Editing a nanobody against a DUF559 domain-containing protein

The target, a bacterial DUF559 domain-containing protein, possibly one domain of it: MPSNNHYNKHLKHPAKRLRNEMTKAEASLWKYILSKRQVYGQQFRRQRPIDNYIVDFVCLPLKLIIEVDGITHTYEEVTENDKIRQLKLESLGFKVIRFTDEEVSTSISSVYRNIAYEVEVLMAKIQNE

The starting binder, a nanobody of 121 residues: QVQLVESGGGLVQAGGSLRLSCAASGFTYDDYITRWYRQAPGKEREWVAAIDSVNGSTYYADSVKGRFTISRDNAKNTVYLQMNSLKPEDTAVYYCNVLEFGGGPVVGDYWGQGTQVTVSA

In silico complex, binder last:
Amino acid sequence: MPSNNHYNKHLKHPAKRLRNEMTKAEASLWKYILSKRQVYGQQFRRQRPIDNYIVDFVCLPLKLIIEVDGITHTYEEVTENDKIRQLKLESLGFKVIRFTDEEVSTSISSVYRNIAYEVEVLMAKIQNE
Amino acid sequence: QVQLVESGGGLVQAGGSLRLSCAASGFTYDDYITRWYRQAPGKEREWVAAIDSVNGSTYYADSVKGRFTISRDNAKNTVYLQMNSLKPEDTAVYYCNVLEFGGGPVVGDYWGQGTQVTVSA
Repeated sequence: MPSNNHYNKHLKHPAKRLRNEMTKAEASLWKYILSKRQVYGQQFRRQRPIDNYIVDFVCLPLKLIIEVDGITHTYEEVTENDKIRQLKLESLGFKVIRFTDEEVSTSISSVYRNIAYEVEVLMAKIQNE
Repeated sequence: QVQLVESGGGLVQAGGSLRLSCAASGFTYDDYITRWYRQAPGKEREWVAAIDSVNGSTYYADSVKGRFTISRDNAKNTVYLQMNSLKPEDTAVYYCNVLEFGGGPVVGDYWGQGTQVTVSA
């Protein structure tokens, strides 16, 4: 099995720069759902480095990553790298959930309810520590 | 247009109860989330509870879970926050907020004027 050479230097962009380049969908998700502890009081962070990746949103205590995928994720090479990335993050104990730009833009109420459900499930697991 | 009016605040002794009301009018859609926030002097506004207009699901911050109950009276377009076992730490201005969905993007993010809750020792 080849090494993960595709995790190279091109992914070392500073989290600060990426926060300045959030898409409209990412900004809406942050403003209306994730910021200010709006989901069960949980604190999310934006464009956070985890291992060798910068993730769109993460709740560190719950190890929950939320990603918003653009239309370009249908390109084959990008899709394969996304699978490798997700498997690595999951191997570190994170749950990764994904929404498309379209889902956030056209169905944000469903996105809200999905996130609320996932947070509730993860909080229940931690209570049983 | 859309208006939110909080009421029911006041002074109460620790261990007591209050019920806050958020009377709402002027919504275009029936898909929204009603939330309660609070802000103590010198602190950031914090989320307290939420209720979903579509499925009736309720959500609570850890600090109030088991003591506070959010509910809705559809006939009156009013959301309530029943606050039991009040502590001095619950002292704050309480705000009602509604996030209105319009079948796509958020079409409204509305705030009431706030109602003062003071819990004495």

Residues are numbered sequentially along each chain, not by an antibody scheme. Every structure and binding effect here is computed, and none is measured.

The site combines helical surface, including target Tyr32, Ile108, Ser109, Tyr112 and Arg113, with a loop carrying Gln38, Tyr40 and Gly41. From the binder's CDR1, Asp31 hydrogen-bonds to Ser109 and forms a salt bridge with Arg113, Ile33 rests on Tyr112, and Arg35 hydrogen-bonds to Gln38. CDR2 brings Asp52 and Val54 to Arg113, and Tyr59 to the loop. CDR3 covers target Tyr32, Ile108 and Ser109, while framework residues Tyr37 and Trp47 also meet the loop. Each round edits the incumbent, the best design so far.

Round 1. Lysine in place of Leu99 and tyrosine in place of Phe101, both in CDR3, give a binder predicted to be far looser than the incumbent. Leu99 lies against target Tyr32, and Phe101 against Ile108 and Ser109. The variant cannot be placed reliably, so it has no contacts to read. A charge and a hydroxyl may be costly to bury on this largely nonpolar patch, but either edit could be responsible. Both are dropped.

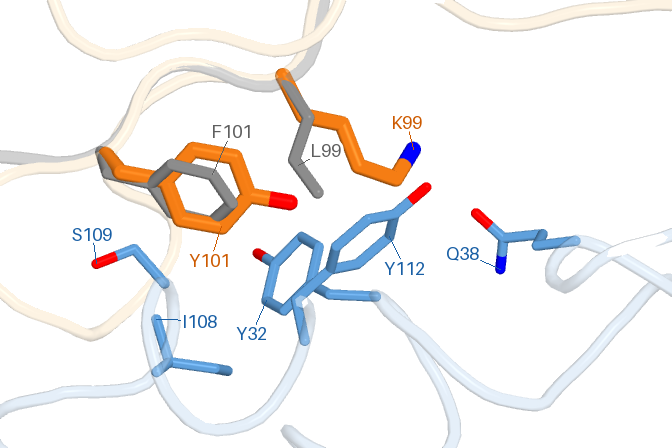
Binder edits Leu99 to lysine and Phe101 to tyrosine, laid onto the earlier pose near target Tyr32, Ile108 and Ser109, with old side chains gray, new ones orange and target residues blue. Each close-up shows one of several predicted models, with close polar atoms joined by dashes; the discussion ignores those that don't recur across predictions.

Round 2. Aspartate in place of Val54 in CDR2, with alanine in place of Gly104 in CDR3, is computed to reduce affinity. Asp54 leans on target Arg113 as valine does, gaining no salt bridge despite its charge. Ala104, like glycine, only grazes target Ser105 through Ile108. These unchanged contacts do not explain the loss, and the incumbent stays.

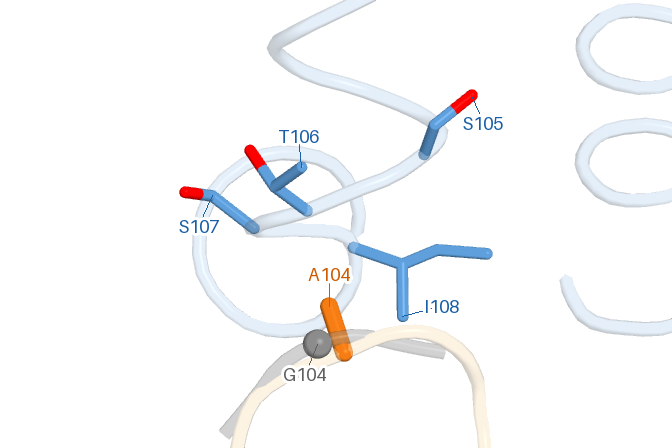
Binder Gly104 changed to alanine, beside target Ser105, Thr106, Ser107 and Ile108.

Round 3. Isoleucine in place of Val106 and glutamate in place of Asp109, both in CDR3, seem inconsequential for predicted binding. Ile106 keeps valine's contacts with target Tyr32 and Ile108. Glu109 trades aspartate's packing against that tyrosine for a light brush with it and Gln38. Both edits preserve side-chain chemistry, which may be why the pair is tolerated. Neither is kept.

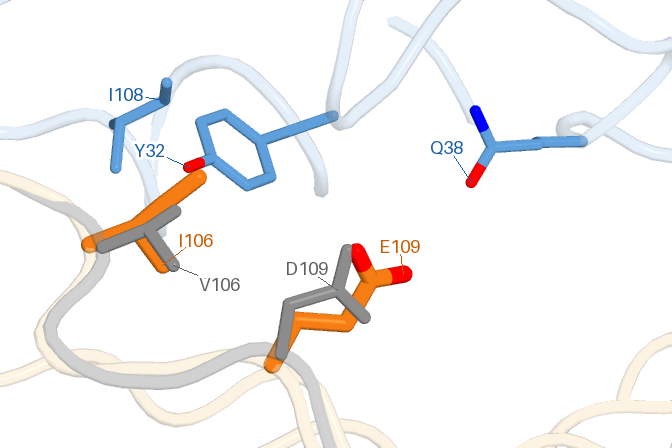
Binder Val106 to isoleucine and Asp109 to glutamate, with target Tyr32, Gln38 and Ile108.

Round 4. Asparagine in place of Tyr59, in CDR2, seems to help binding in the model. The tyrosine spans target Tyr40 and Ala116, whereas asparagine touches only Tyr40. However, binder Ala50 now reaches Tyr40 too, and binder Arg35 settles against Gln38 and hydrogen-bonds to its backbone. Removing a bulky ring plausibly lets the target loop sit closer. This variant becomes the incumbent.

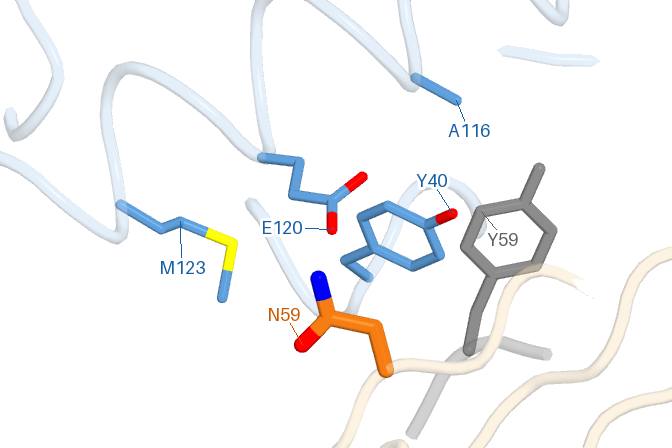
Binder Tyr59 changed to asparagine, with target Tyr40, Ala116, Glu120 and Met123.

Round 5. With threonine in place of Asp31 in CDR1 and tryptophan in place of Asp52 in CDR2, the sequence is expected to bind far more loosely. Both aspartates form salt bridges with target Arg113, and without them the model finds no dependable arrangement. Lost charge pairing is a likely cause, although tryptophan's bulk could contribute. The aspartates stay, their separate worth unknown.

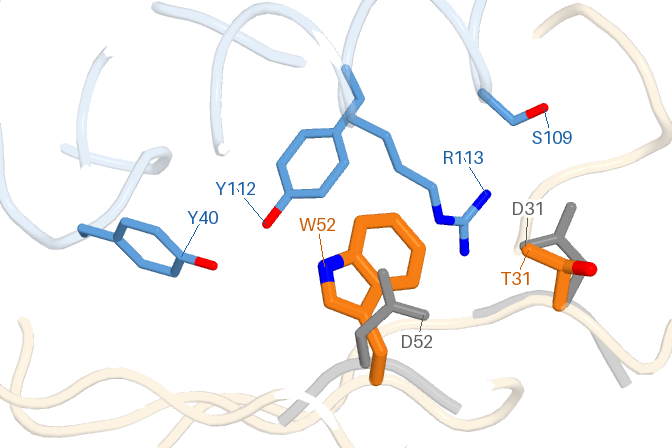
Binder Asp31 to threonine and Asp52 to tryptophan, laid onto the earlier pose near target Ser109, Tyr112 and Arg113.

Round 6. The edit is leucine in place of Pro105, in CDR3, and the resulting binder is predicted to be tighter. Proline only skims target Ser105 and Ile108, while leucine nestles against Thr106. Next door, binder Gly104 gains backbone-to-backbone hydrogen bonds with target Ile108 and Ser109. Proline's ring restricts the main chain, so replacing it may free CDR3 to line up these bonds. Leu105 joins the incumbent.

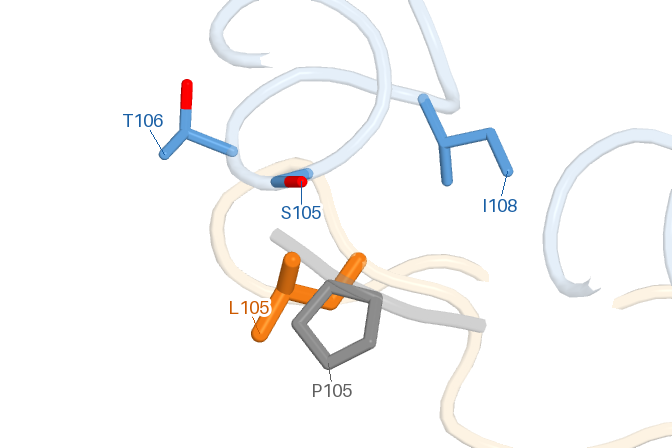
Binder Pro105 changed to leucine, with target Ser105, Thr106 and Ile108.

Round 7. Serine in place of binder Ile33, in CDR1, lowers the modelled affinity. Serine still touches target Tyr112 and adds a hydrogen bond to it, and binder Phe101 picks up the target's own Ile33. Binder Arg35, though, loses its packing against Gln38. An added hydrogen bond need not be a net gain, since polar groups give up water to form it, and isoleucine probably covers the aromatic ring better. Isoleucine stays.

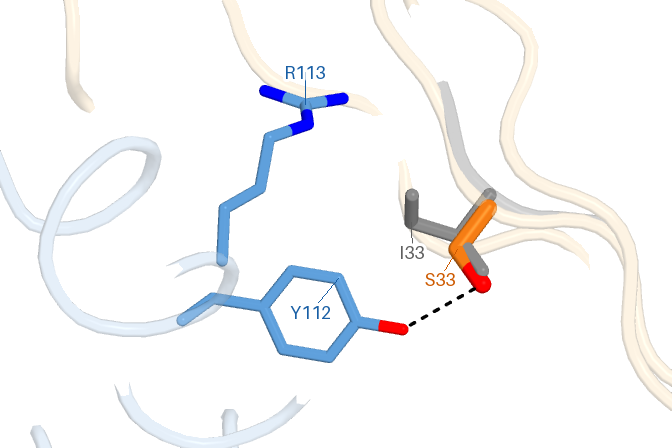
Binder Ile33 changed to serine, with target Tyr112 and Arg113.

Round 8. Aspartate in place of Gly104, in CDR3, appears unfavorable to computed binding. Glycine's backbone hydrogen bonds to target Ile108 and Ser109 give way to a simple contact with Ser107. Having no side chain, glycine can approach closely and adopt backbone angles that other residues resist. That may be what this spot needs, and it would also fit the round 2 result with alanine. The edit is dropped.

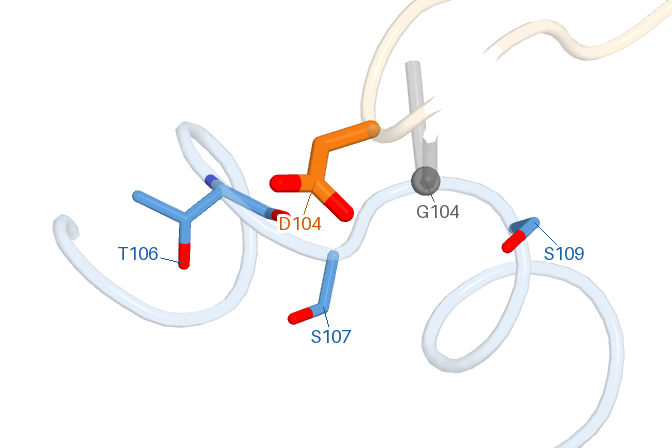
Binder Gly104 changed to aspartate, with target Thr106, Ser107 and Ser109.

Round 9. Isoleucine in place of Arg35 in CDR1, with histidine in place of Phe101 in CDR3, is predicted to hurt binding badly. In the incumbent, Arg35 holds the backbone of target Gln38, and Phe101 lies across Ile108, Ser109 and Tyr112. No trustworthy complex emerges for the variant. Isoleucine's side chain cannot donate a hydrogen bond, and histidine is smaller and more polar than phenylalanine, so both are suspects. Neither is kept.

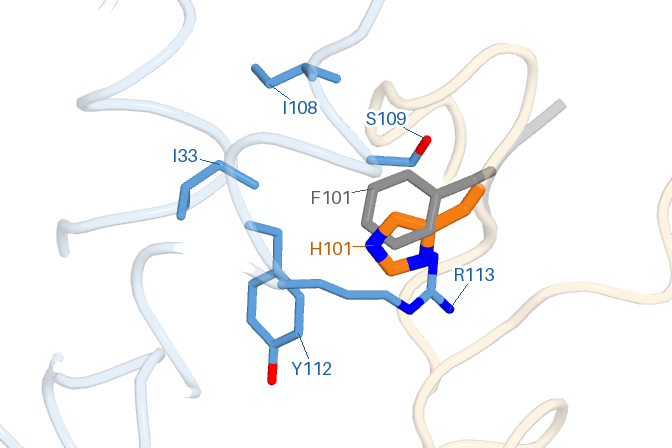
Binder Phe101 changed to histidine, laid onto the earlier pose near target Ile108, Ser109 and Tyr112.

Round 10. The sequence with tyrosine in place of Arg35 in CDR1 and methionine in place of Leu99 in CDR3 binds far more loosely in the model. Tyr35 still lies against target Gln38 but lacks the hydrogen bond to its backbone. Leu99 is by now only faintly in touch with target Tyr32 and Ile33, and methionine is similarly distant from Tyr32 and Tyr112. The binder shifts position, and its Ala50 leaves Tyr40. The lost hydrogen bond is the likelier cause, though this pair cannot establish it. The incumbent stands.

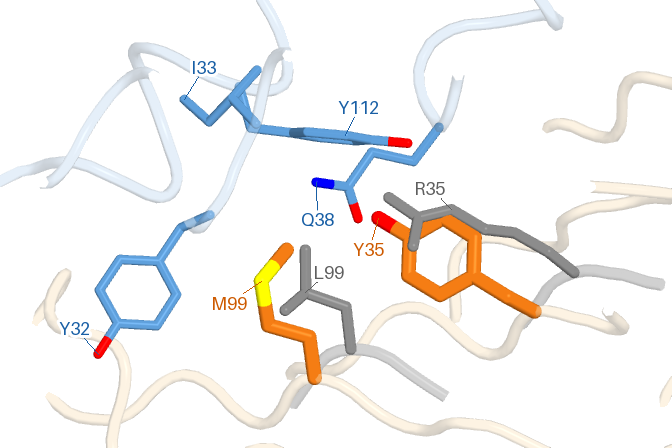
Binder Arg35 to tyrosine and Leu99 to methionine, with target Tyr32, Ile33, Gln38 and Tyr112.

Round 11. Serine in place of Phe101 and asparagine in place of Gly104, both in CDR3, yield a much looser predicted binder. Both original residues meet target Ile108 and Ser109, one through its ring and the other through its backbone. The variant's placement is too uncertain to interpret. Losing nonpolar cover while crowding the close backbone approach could undo CDR3's hold. Both edits are discarded.

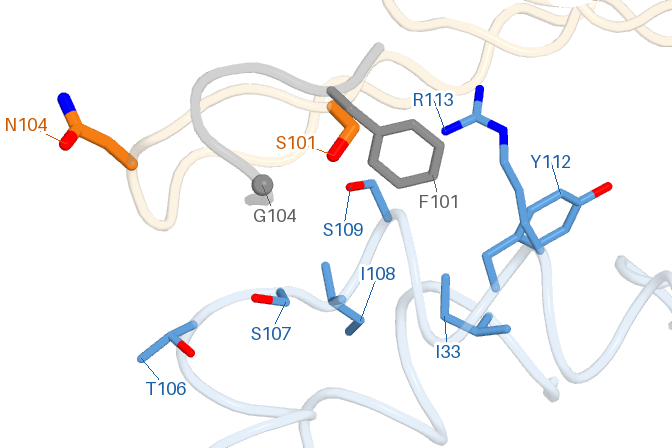
Binder Phe101 to serine and Gly104 to asparagine, laid onto the earlier pose near target Ser107, Ile108, Ser109 and Tyr112.

Round 12. Glutamate in place of binder Tyr32 in CDR1, with tyrosine in place of Val106 in CDR3, enhances the computed affinity. Glu32, like its predecessor, only brushes target Arg113, although its charge could offer some attraction at a distance. Tyr106 takes over valine's contact with target Tyr32, presenting a broader, aromatic surface. Elsewhere, binder Asn59 gains a hydrogen bond to Tyr40 and contact with Glu120, and binder Phe101 reaches target Ile33. The credit cannot be divided, and both edits enter the incumbent.

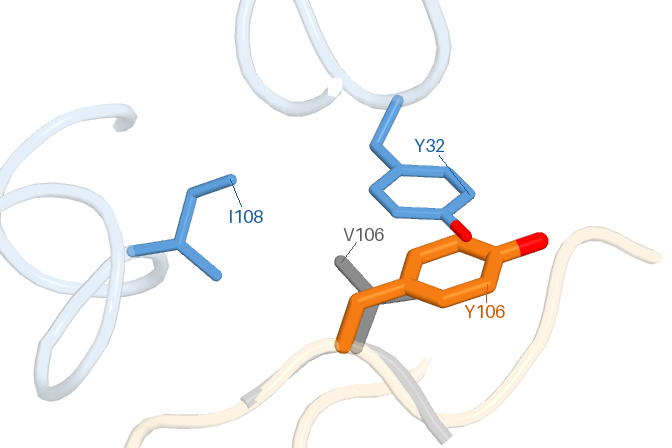
Binder Val106 changed to tyrosine, with target Tyr32 and Ile108.

Round 13. Isoleucine in place of Arg35, in CDR1, now on its own, looks strongly unfavorable to predicted binding. Arginine lies along target Gln38 and bonds to its backbone, whereas the variant has no credible docked position. This edit alone could therefore account for round 9, leaving histidine at 101 unjudged. Together with round 10, it suggests that arginine's reach and hydrogen bonding anchor the target loop. Arg35 stays.

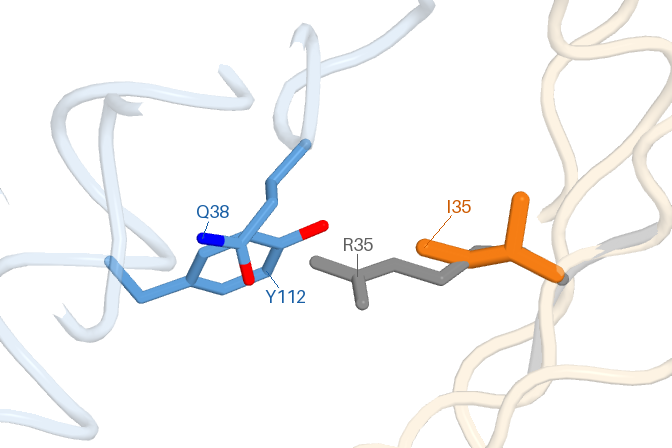
Binder Arg35 changed to isoleucine, laid onto the earlier pose near target Gln38 and Tyr112.

Round 14. Tyrosine in place of Val54 in CDR2, with serine in place of Phe101 in CDR3, hurts modelled binding severely. Tyr54 keeps valine's contact with target Arg113. Ser101 exchanges the ring's broad coverage for contact with Ser107 and hydrogen bonds to Ile108 and Ser109. The binder moves: its Asp31 backbone gains bonds to Ser109 and Arg113, and its Ile33 meets Ser109, but Arg35 and Ala50 lose the target loop. The new polar contacts apparently cannot repay those losses, though tyrosine may share the blame. Neither edit is kept.

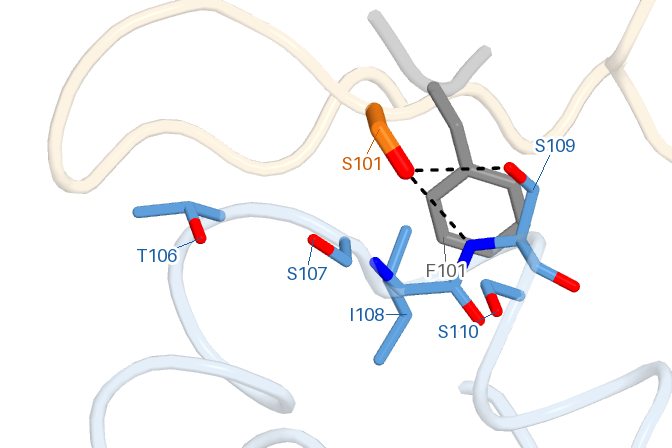
Binder Phe101 changed to serine, with the old binder laid onto the new pose near target Ser107, Ile108 and Ser109.

Round 15. With tyrosine in place of Asn59 in CDR2 and isoleucine in place of Tyr106 in CDR3, the sequence is expected to bind far less tightly. Tyr59 touches target Tyr40 but loses asparagine's hydrogen bond and its contact with Glu120. Ile106 meets target Tyr32 and adds Ile108. Binder Ala50, Lys65 and Phe101 lose touch with target Tyr40, Gln127 and Ile33, respectively. Round 4 points to the restored Tyr59 as part of the cause, but Ile106 may contribute. The incumbent stays.

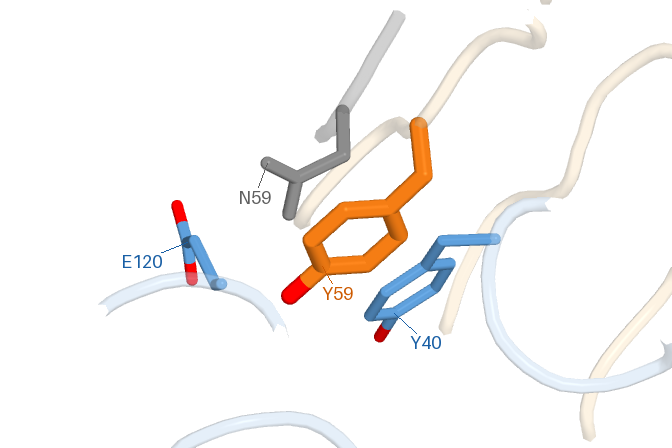
Binder Asn59 changed to tyrosine, with target Tyr40 and Glu120.

The best design overall is that of round 12, carrying Glu32, Asn59, Leu105 and Tyr106. It is predicted to bind far better than the start, with a confidently modelled interface.

Its sequence: QVQLVESGGGLVQAGGSLRLSCAASGFTYDDEITRWYRQAPGKEREWVAAIDSVNGSTNYADSVKGRFTISRDNAKNTVYLQMNSLKPEDTAVYYCNVLEFGGGLYVGDYWGQGTQVTVSA

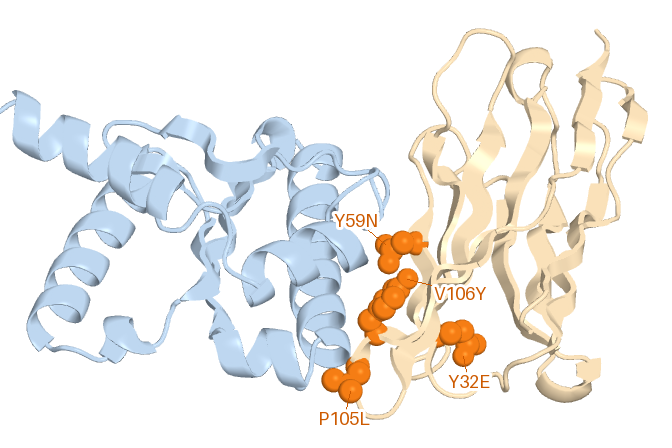
The whole final complex, with the target pale blue, the binder pale orange and side chains that differ from the start as orange spheres.

At the target's loop, the predictions favor binder Arg35 bonded to the Gln38 backbone, and a compact, polar Asn59 beside Tyr40. Binder Tyr37, Trp47, Ala50 and Lys65 add contacts but are never edited. On the helical surface, the predictions favor nonpolar Ile33 against target Tyr112, glycine at 104 for backbone bonding to Ile108 and Ser109, and leucine at 105 against Thr106. Paired edits give less direct support for acids at 31 and 52 facing Arg113, for Phe101 over the nonpolar patch, and for Glu32 together with Tyr106. They argue against replacing Arg35, putting tyrosine at 59 or proline at 105, adding a side chain at 104, and trading nonpolar coverage for small polar groups, even when those groups make new hydrogen bonds.